Researcher: The target is UPF0102 protein HY280_03645 from a Nitrospinota bacterium, possibly just one domain of it: MFEFLKKFKQKALVYGKSSEKTAEKYLRKKGYKIVETNYRCKKGEIDIIALHKKYLVFCEVKARRNQTYGSALEAVTPSKIRKIRLTAEDYLLKKNLKDADCRFDVLTIDETPDGTRMELITNAF

The starting binder is a nanobody, numbered sequentially along its chain: QVQLVESGGGLVQAGGSLRLSCAASGFTSSPYNEAWYRQAPGKEREWVAAIDLIDGSLKYADSVKGRFTISRDNAKNTVYLQMNSLKPEDTAVYYCYVFADGFYWGQGTQVTVSA

Predicted complex (target, then binder):
């Protein structure tokens, strides 16, 4: 735990994009420290990378019931899971963090006329 | 339509055992991850144990390792949580979670462990 957390303290530049500020605020309230957003490589993309307790967390953000998403918004396909895991491996190698304790979380955001509802599923896959 | 039905909760004395069951029906595809979560009064829901159905591995929260066992009966499409050496801090509503073509939750079953 100490070794990879020290690397993040030395290299952690938290920056966010405006499109995901709501998710970042929610995760910070839950004790997450945002390390990076929208990490991309040739194998895929990860929406949010964060620290929570002893874990390096790769978080997928799923918005529901808005006009931008179709019926498949409620599912993360096996292909998507595989891409997320491969992208996380790329991040670990690039950052020299192969010893990190990793976790994959899902944050769902359900925007209704009555307001925004969020559900955080830790260890979702 | 997908249904998850939990059973096996109840009142038990510390040191005792309970076996929770989660019967699943209505899935059109095989699950990718099956898990148990719990929520104690005044606390947030926390993950307890999981079966990763992509690679077959079992995972447990540190607080339950060595005491709880997650398992699956493929023929019955049922997930179990065997809880041994129960402690008062295990008192919570326990929820079955299935990740398949979506995210699915059971209604919860109460487990109460008396001192």

Where do they meet?

Modeller: All structures and outcomes here are computed, with effects inferred by comparing predicted interfaces, and none is measured. The site spans the target's loop A75 to T77, helical residues including P78 and I81, strand residues V106, T108 and E119 to I121, and the tail from T122 to F125.

The binder's CDR1 lays Y32 against P78 and I81, while N33 hydrogen-bonds to the backbone of A124. In CDR3, Y97, F99 and F103 cover mostly hydrophobic surface. Binder E44, R45 and D52 form salt bridges with target K30, E119 and R85, respectively.

Researcher: Each variant is compared with the best design so far, the reference. What does Y32R/F103K do to the starting binder?

Modeller: It is predicted to be severely damaging, and no reliable binding mode emerges. Binder Y32 covered target P78 and I81, and F103 covered V106, T108 and I121. Charges probably suit these largely nonpolar patches poorly, though neither swap can be blamed separately.

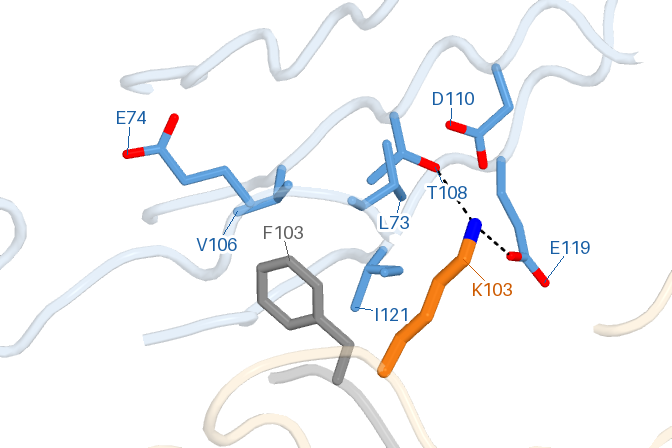
F103K near target V106, T108 and I121, with the old side chain gray, the new one orange and target residues blue. Throughout, dashed lines are the polar contacts of just the one model drawn; the discussion ignores those that don't recur across predictions.

Researcher: What about F103L alone?

Modeller: That is also predicted to be very damaging, leaving the placement uncertain. Leucine is hydrophobic but smaller, so in this background it may not replace the ring's packing against target V106, T108 and I121.

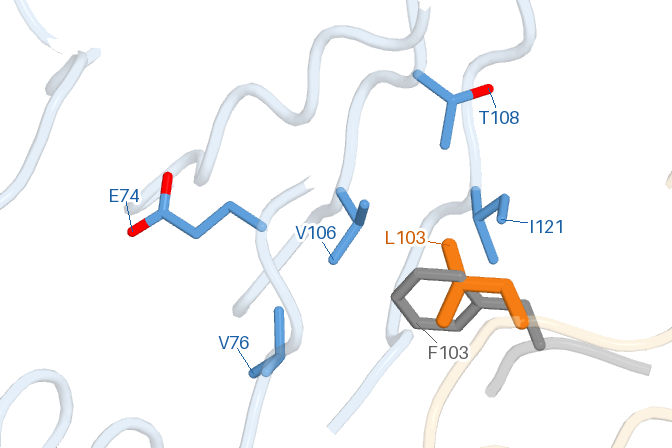
F103L beside target V76, V106, T108 and I121.

Researcher: And D101K, in CDR3?

Modeller: The swap is predicted to be highly damaging, with no dependable pose. The aspartate only grazed target E74 and A75, so its contacts do not explain an effect this large.

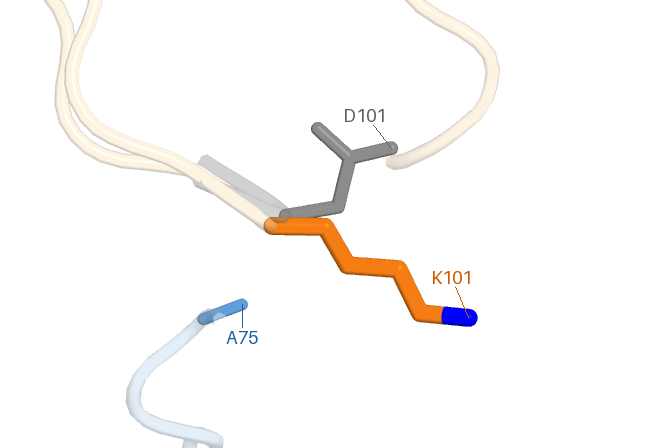
D101K with target A75.

Researcher: How does F99K/F103A fare?

Modeller: This pair is predicted to be strongly damaging, and the complex becomes uncertain. Binder F99 rested against target V76, I81 and F125. Putting a charge there while cutting position 103 to a methyl group plausibly removes much of CDR3's hydrophobic contact.

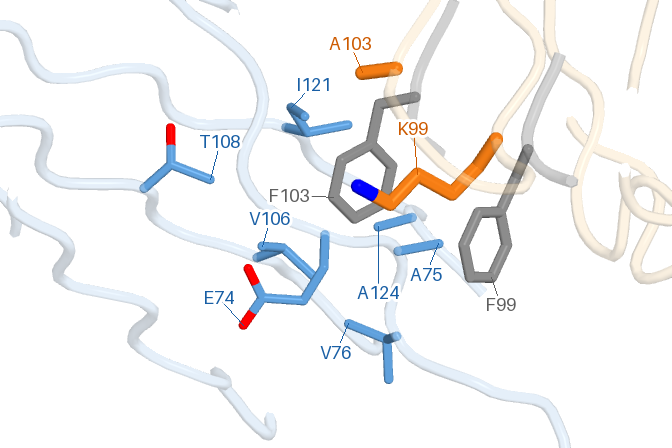
F99K/F103A among target V76, V106, T108, I121 and A124.

Researcher: What happens with Y32I/F99M?

Modeller: It is predicted to be greatly advantageous and becomes the reference. Binder I32 contacts target T77 and P78, where tyrosine touched P78 and I81. M99 retains only F125 of phenylalanine's partners, but binder I54 in CDR2 now reaches P78 and I81. Replacing rigid rings with slimmer hydrophobic side chains may let the loops fit better, although the credit belongs to the pair.

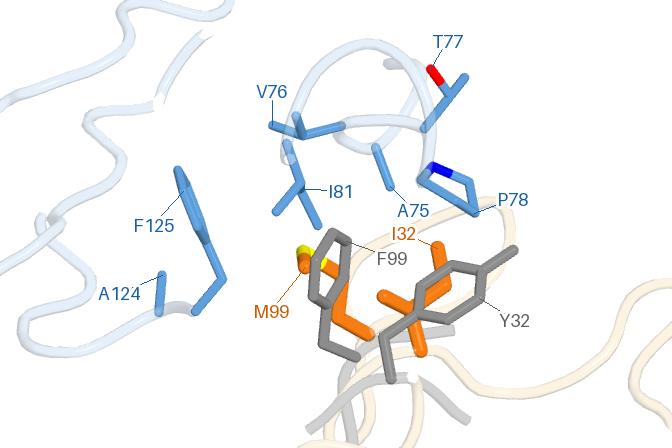
Y32I/F99M around target V76, T77, P78, I81 and F125.

Researcher: On that reference, what does D101G do?

Modeller: Glycine is predicted to be tolerated, with essentially no change, so it is not carried forward. The backbone hydrogen bond from binder position 101 shifts from target A75 to V76, and binder I32 and F103 gain contact with V76. The aspartate side chain seems dispensable here.

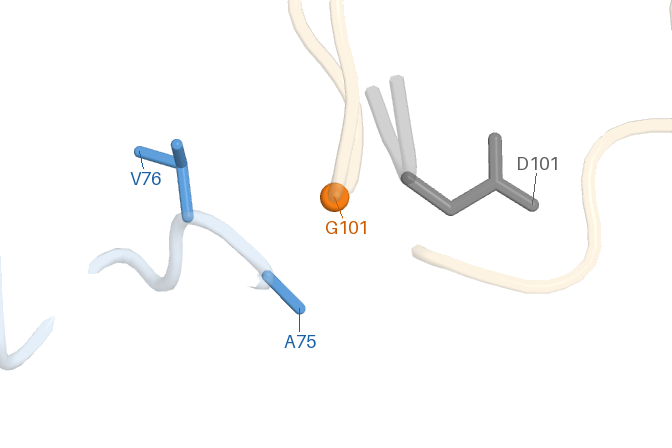
D101G next to target A75 and V76.

Researcher: And F103L, now alongside I32 and M99?

Modeller: Here it is predicted to be advantageous, and the reference takes it on. Phenylalanine touched target A75, V106, T108 and I121, whereas leucine touches only I121. Elsewhere, binder I32 gains V76, framework Y37 gains I121, and Y97 adds packing against A124. The smaller residue may let its neighbours settle closer. Since the same swap hurt the starting design, its value appears to depend on positions 32 and 99.

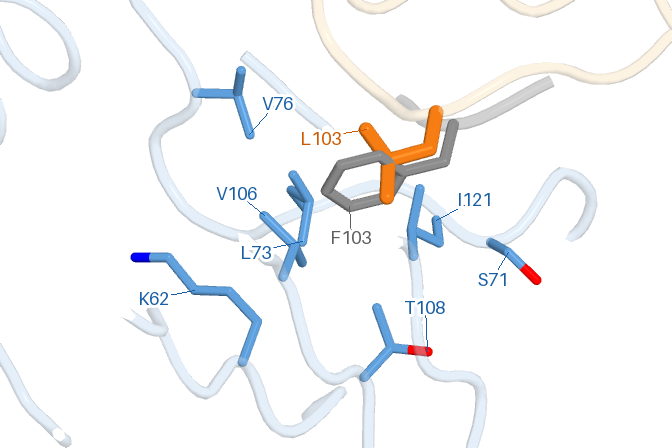
F103L facing target V76, V106, T108 and I121.

Researcher: What about Y97L/D101S?

Modeller: Together they are predicted to be very damaging, with no trustworthy pose. Binder Y97 lay against target I121 and A124 and hydrogen-bonded to the A124 backbone, while D101 only brushed V76. Leucine has neither ring nor hydroxyl, a plausible cause, but the serine could contribute.

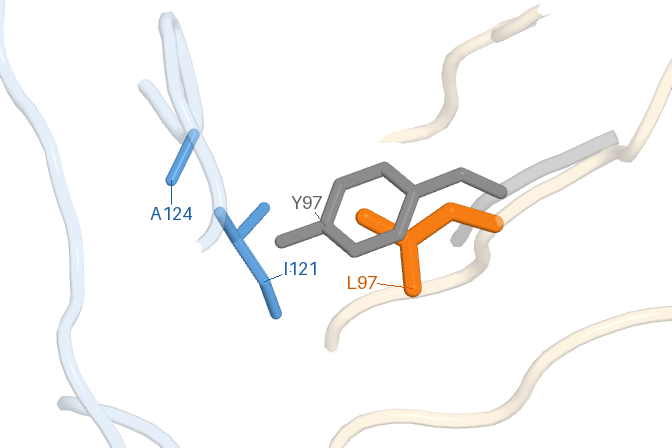
Y97L with target I121 and A124.

Researcher: Suppose M99F restores the original phenylalanine?

Modeller: The reversal is predicted to be severely damaging, and the binder has no convincing placement. In the reference, M99 contacts target V76, I81, A124 and F125. A flexible chain probably fits among them better than a rigid ring, at least with binder I32 and L103 present.

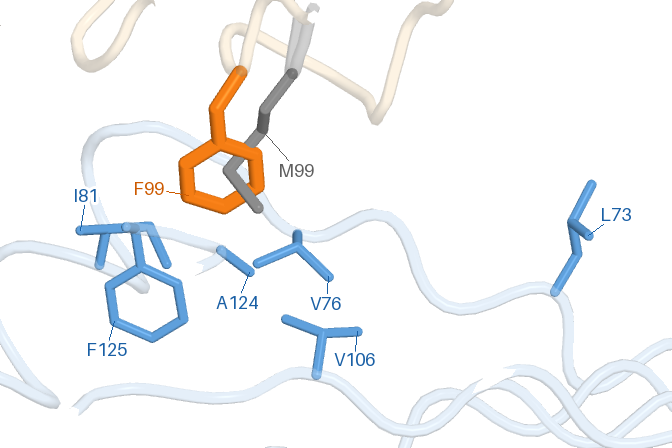
M99F amid target V76, I81, A124 and F125.

Researcher: And I32Y/Y104N?

Modeller: This variant is predicted to be damaging, though less drastically. Tyrosine keeps isoleucine's contacts with target V76, T77, P78 and I81, and adds a hydrogen bond to the V76 backbone. However, binder I54 loses I81, and M99 loses V76 and I81. The ring may crowd those neighbours out. Binder position 104 has no persistent target contact either way, but an indirect effect remains possible.

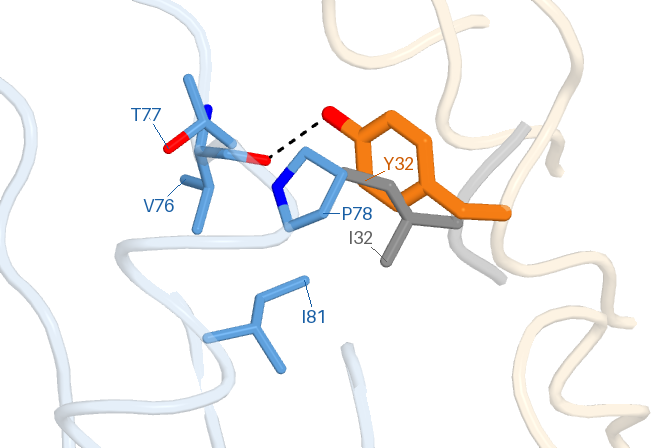
I32Y against target V76, T77, P78 and I81.

Researcher: What does Y97G/D101E give?

Modeller: It is predicted to be highly damaging, without a reliable complex. Glycine leaves no side chain to cover target I121 and A124, and may loosen CDR3. The glutamate lengthens a residue that hardly met V76, and its share is unknown.

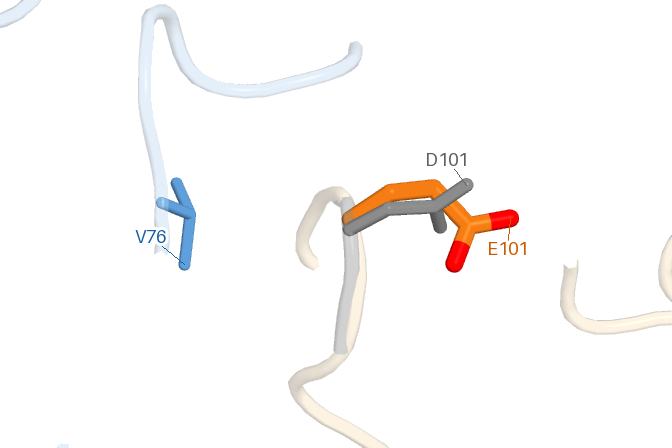
D101E near target V76, with the variant laid onto the earlier design's pose.

Researcher: How about I54M/Y97A?

Modeller: The combination is predicted to be strongly damaging. Binder M54 only skims target R85, whereas isoleucine packed against I81, and A97 makes no lasting contact. Binder I32 also loses V76 and T77, and R45 loses a hydrogen bond to the L120 backbone, suggesting that the interface loosens broadly.

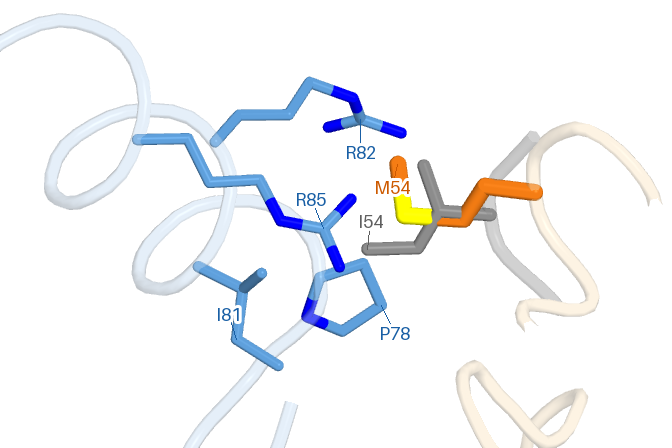
I54M with target P78, I81, R82 and R85.

Researcher: And I54V/Y97W?

Modeller: These swaps are predicted to be very damaging too. Tryptophan still covers target I121 and A124 but lacks tyrosine's hydrogen bond, and the shorter valine loses I81. Binder W105 gains packing against E119, while I32 loses V76. An aromatic ring at 97 may be insufficient, though the change at 54 clouds that reading.

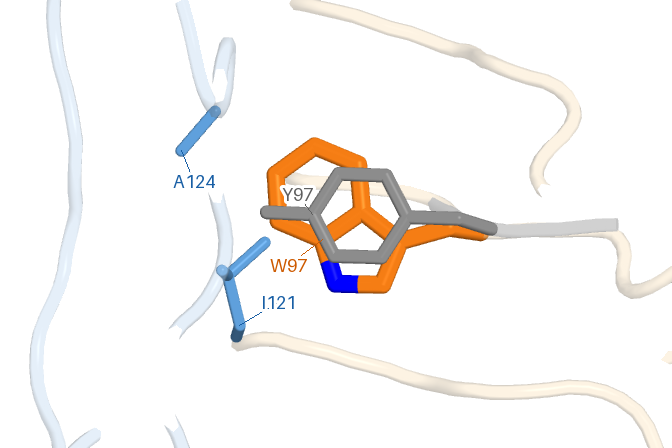
Y97W beside target I121 and A124.

Researcher: What comes of I32R/Y97N?

Modeller: It is predicted to be severely damaging, and the pose is uncertain. Arginine brings charge to the uncharged patch of target V76, T77, P78 and I81. Asparagine can form hydrogen bonds but lacks tyrosine's reach and broad face for I121 and A124. Either could be responsible.

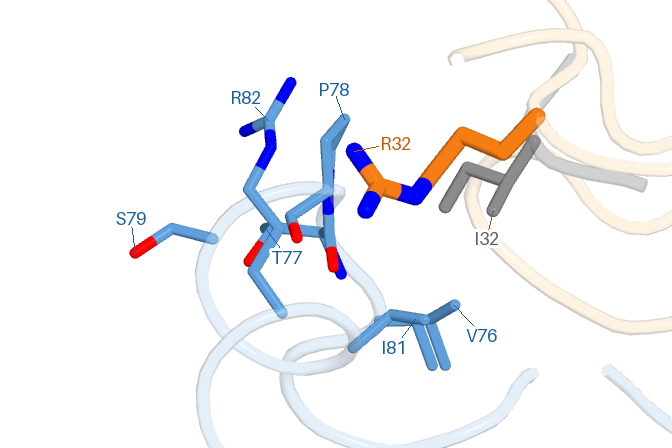
I32R near target V76, T77, P78 and I81, with the variant laid onto the earlier design's pose.

Researcher: And Y97S by itself?

Modeller: Even alone, it is predicted to be highly damaging, with no credible pose. Serine keeps a hydroxyl but is probably too short to reach the target's A124 backbone or cover I121. Taken with the other swaps at binder position 97, this suggests that tyrosine's ring and hydroxyl work together.

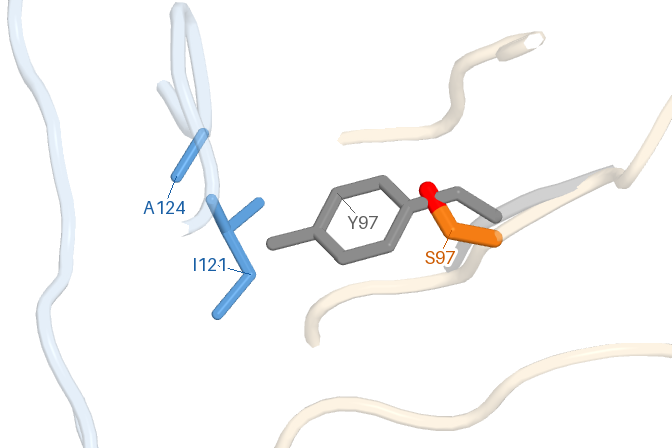
Y97S with target I121 and A124.

Researcher: What does S29V/N33Y do in CDR1?

Modeller: The pair is predicted to be advantageous and becomes the reference. Binder N33 touched target F125 and hydrogen-bonded to the A124 backbone. Y33 instead bonds to the N123 backbone and packs against both A124 and F125, while binder M99 gives up A124. Position 29 makes no sustained target contact before or after, so the tyrosine's broader coverage is the likelier cause, though it is not isolated.

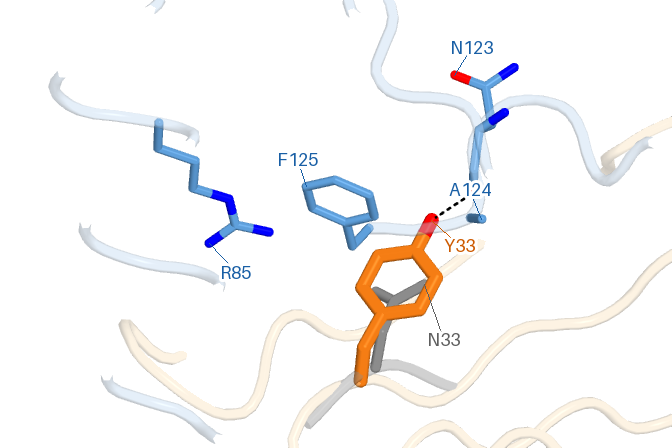
N33Y alongside target R85, N123, A124 and F125.

Researcher: Which design is best overall?

Modeller: The one carrying S29V/Y32I/N33Y/F99M/F103L, predicted to be far better than the start, with a confidently modelled interface: QVQLVESGGGLVQAGGSLRLSCAASGFTVSPIYEAWYRQAPGKEREWVAAIDLIDGSLKYADSVKGRFTISRDNAKNTVYLQMNSLKPEDTAVYYCYVMADGLYWGQGTQVTVSA

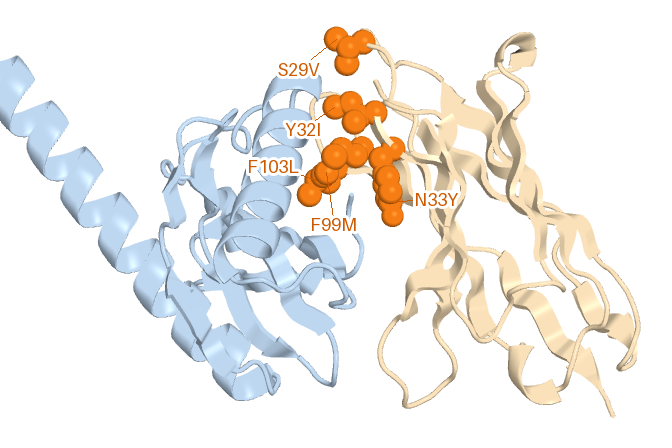
The whole final complex, with the target pale blue, the binder pale orange and side chains that differ from the start as orange spheres.

Researcher: So what does this target want from a binder?

Modeller: The predictions favor tyrosines along the target's I121 to F125 stretch, where binder Y33, Y37 and Y97 combine packing with hydrogen bonds to its backbone. Around target V76 to I81, they favor aliphatic side chains: binder I32, I54 and flexible M99. Leucine is preferred at 103, but only once I32 and M99 are in place. Binder E44, R45 and D52 keep their salt bridges to target K30, E119 and R85, and W47 and W105 add packing, though these are never varied.

The predictions argue against replacing binder Y97, restoring phenylalanine at 99 or putting lysine at 101. On the evidence of paired swaps only, they also disfavor changing I54, returning to tyrosine at 32, and placing positive charges at 32, 99 or 103.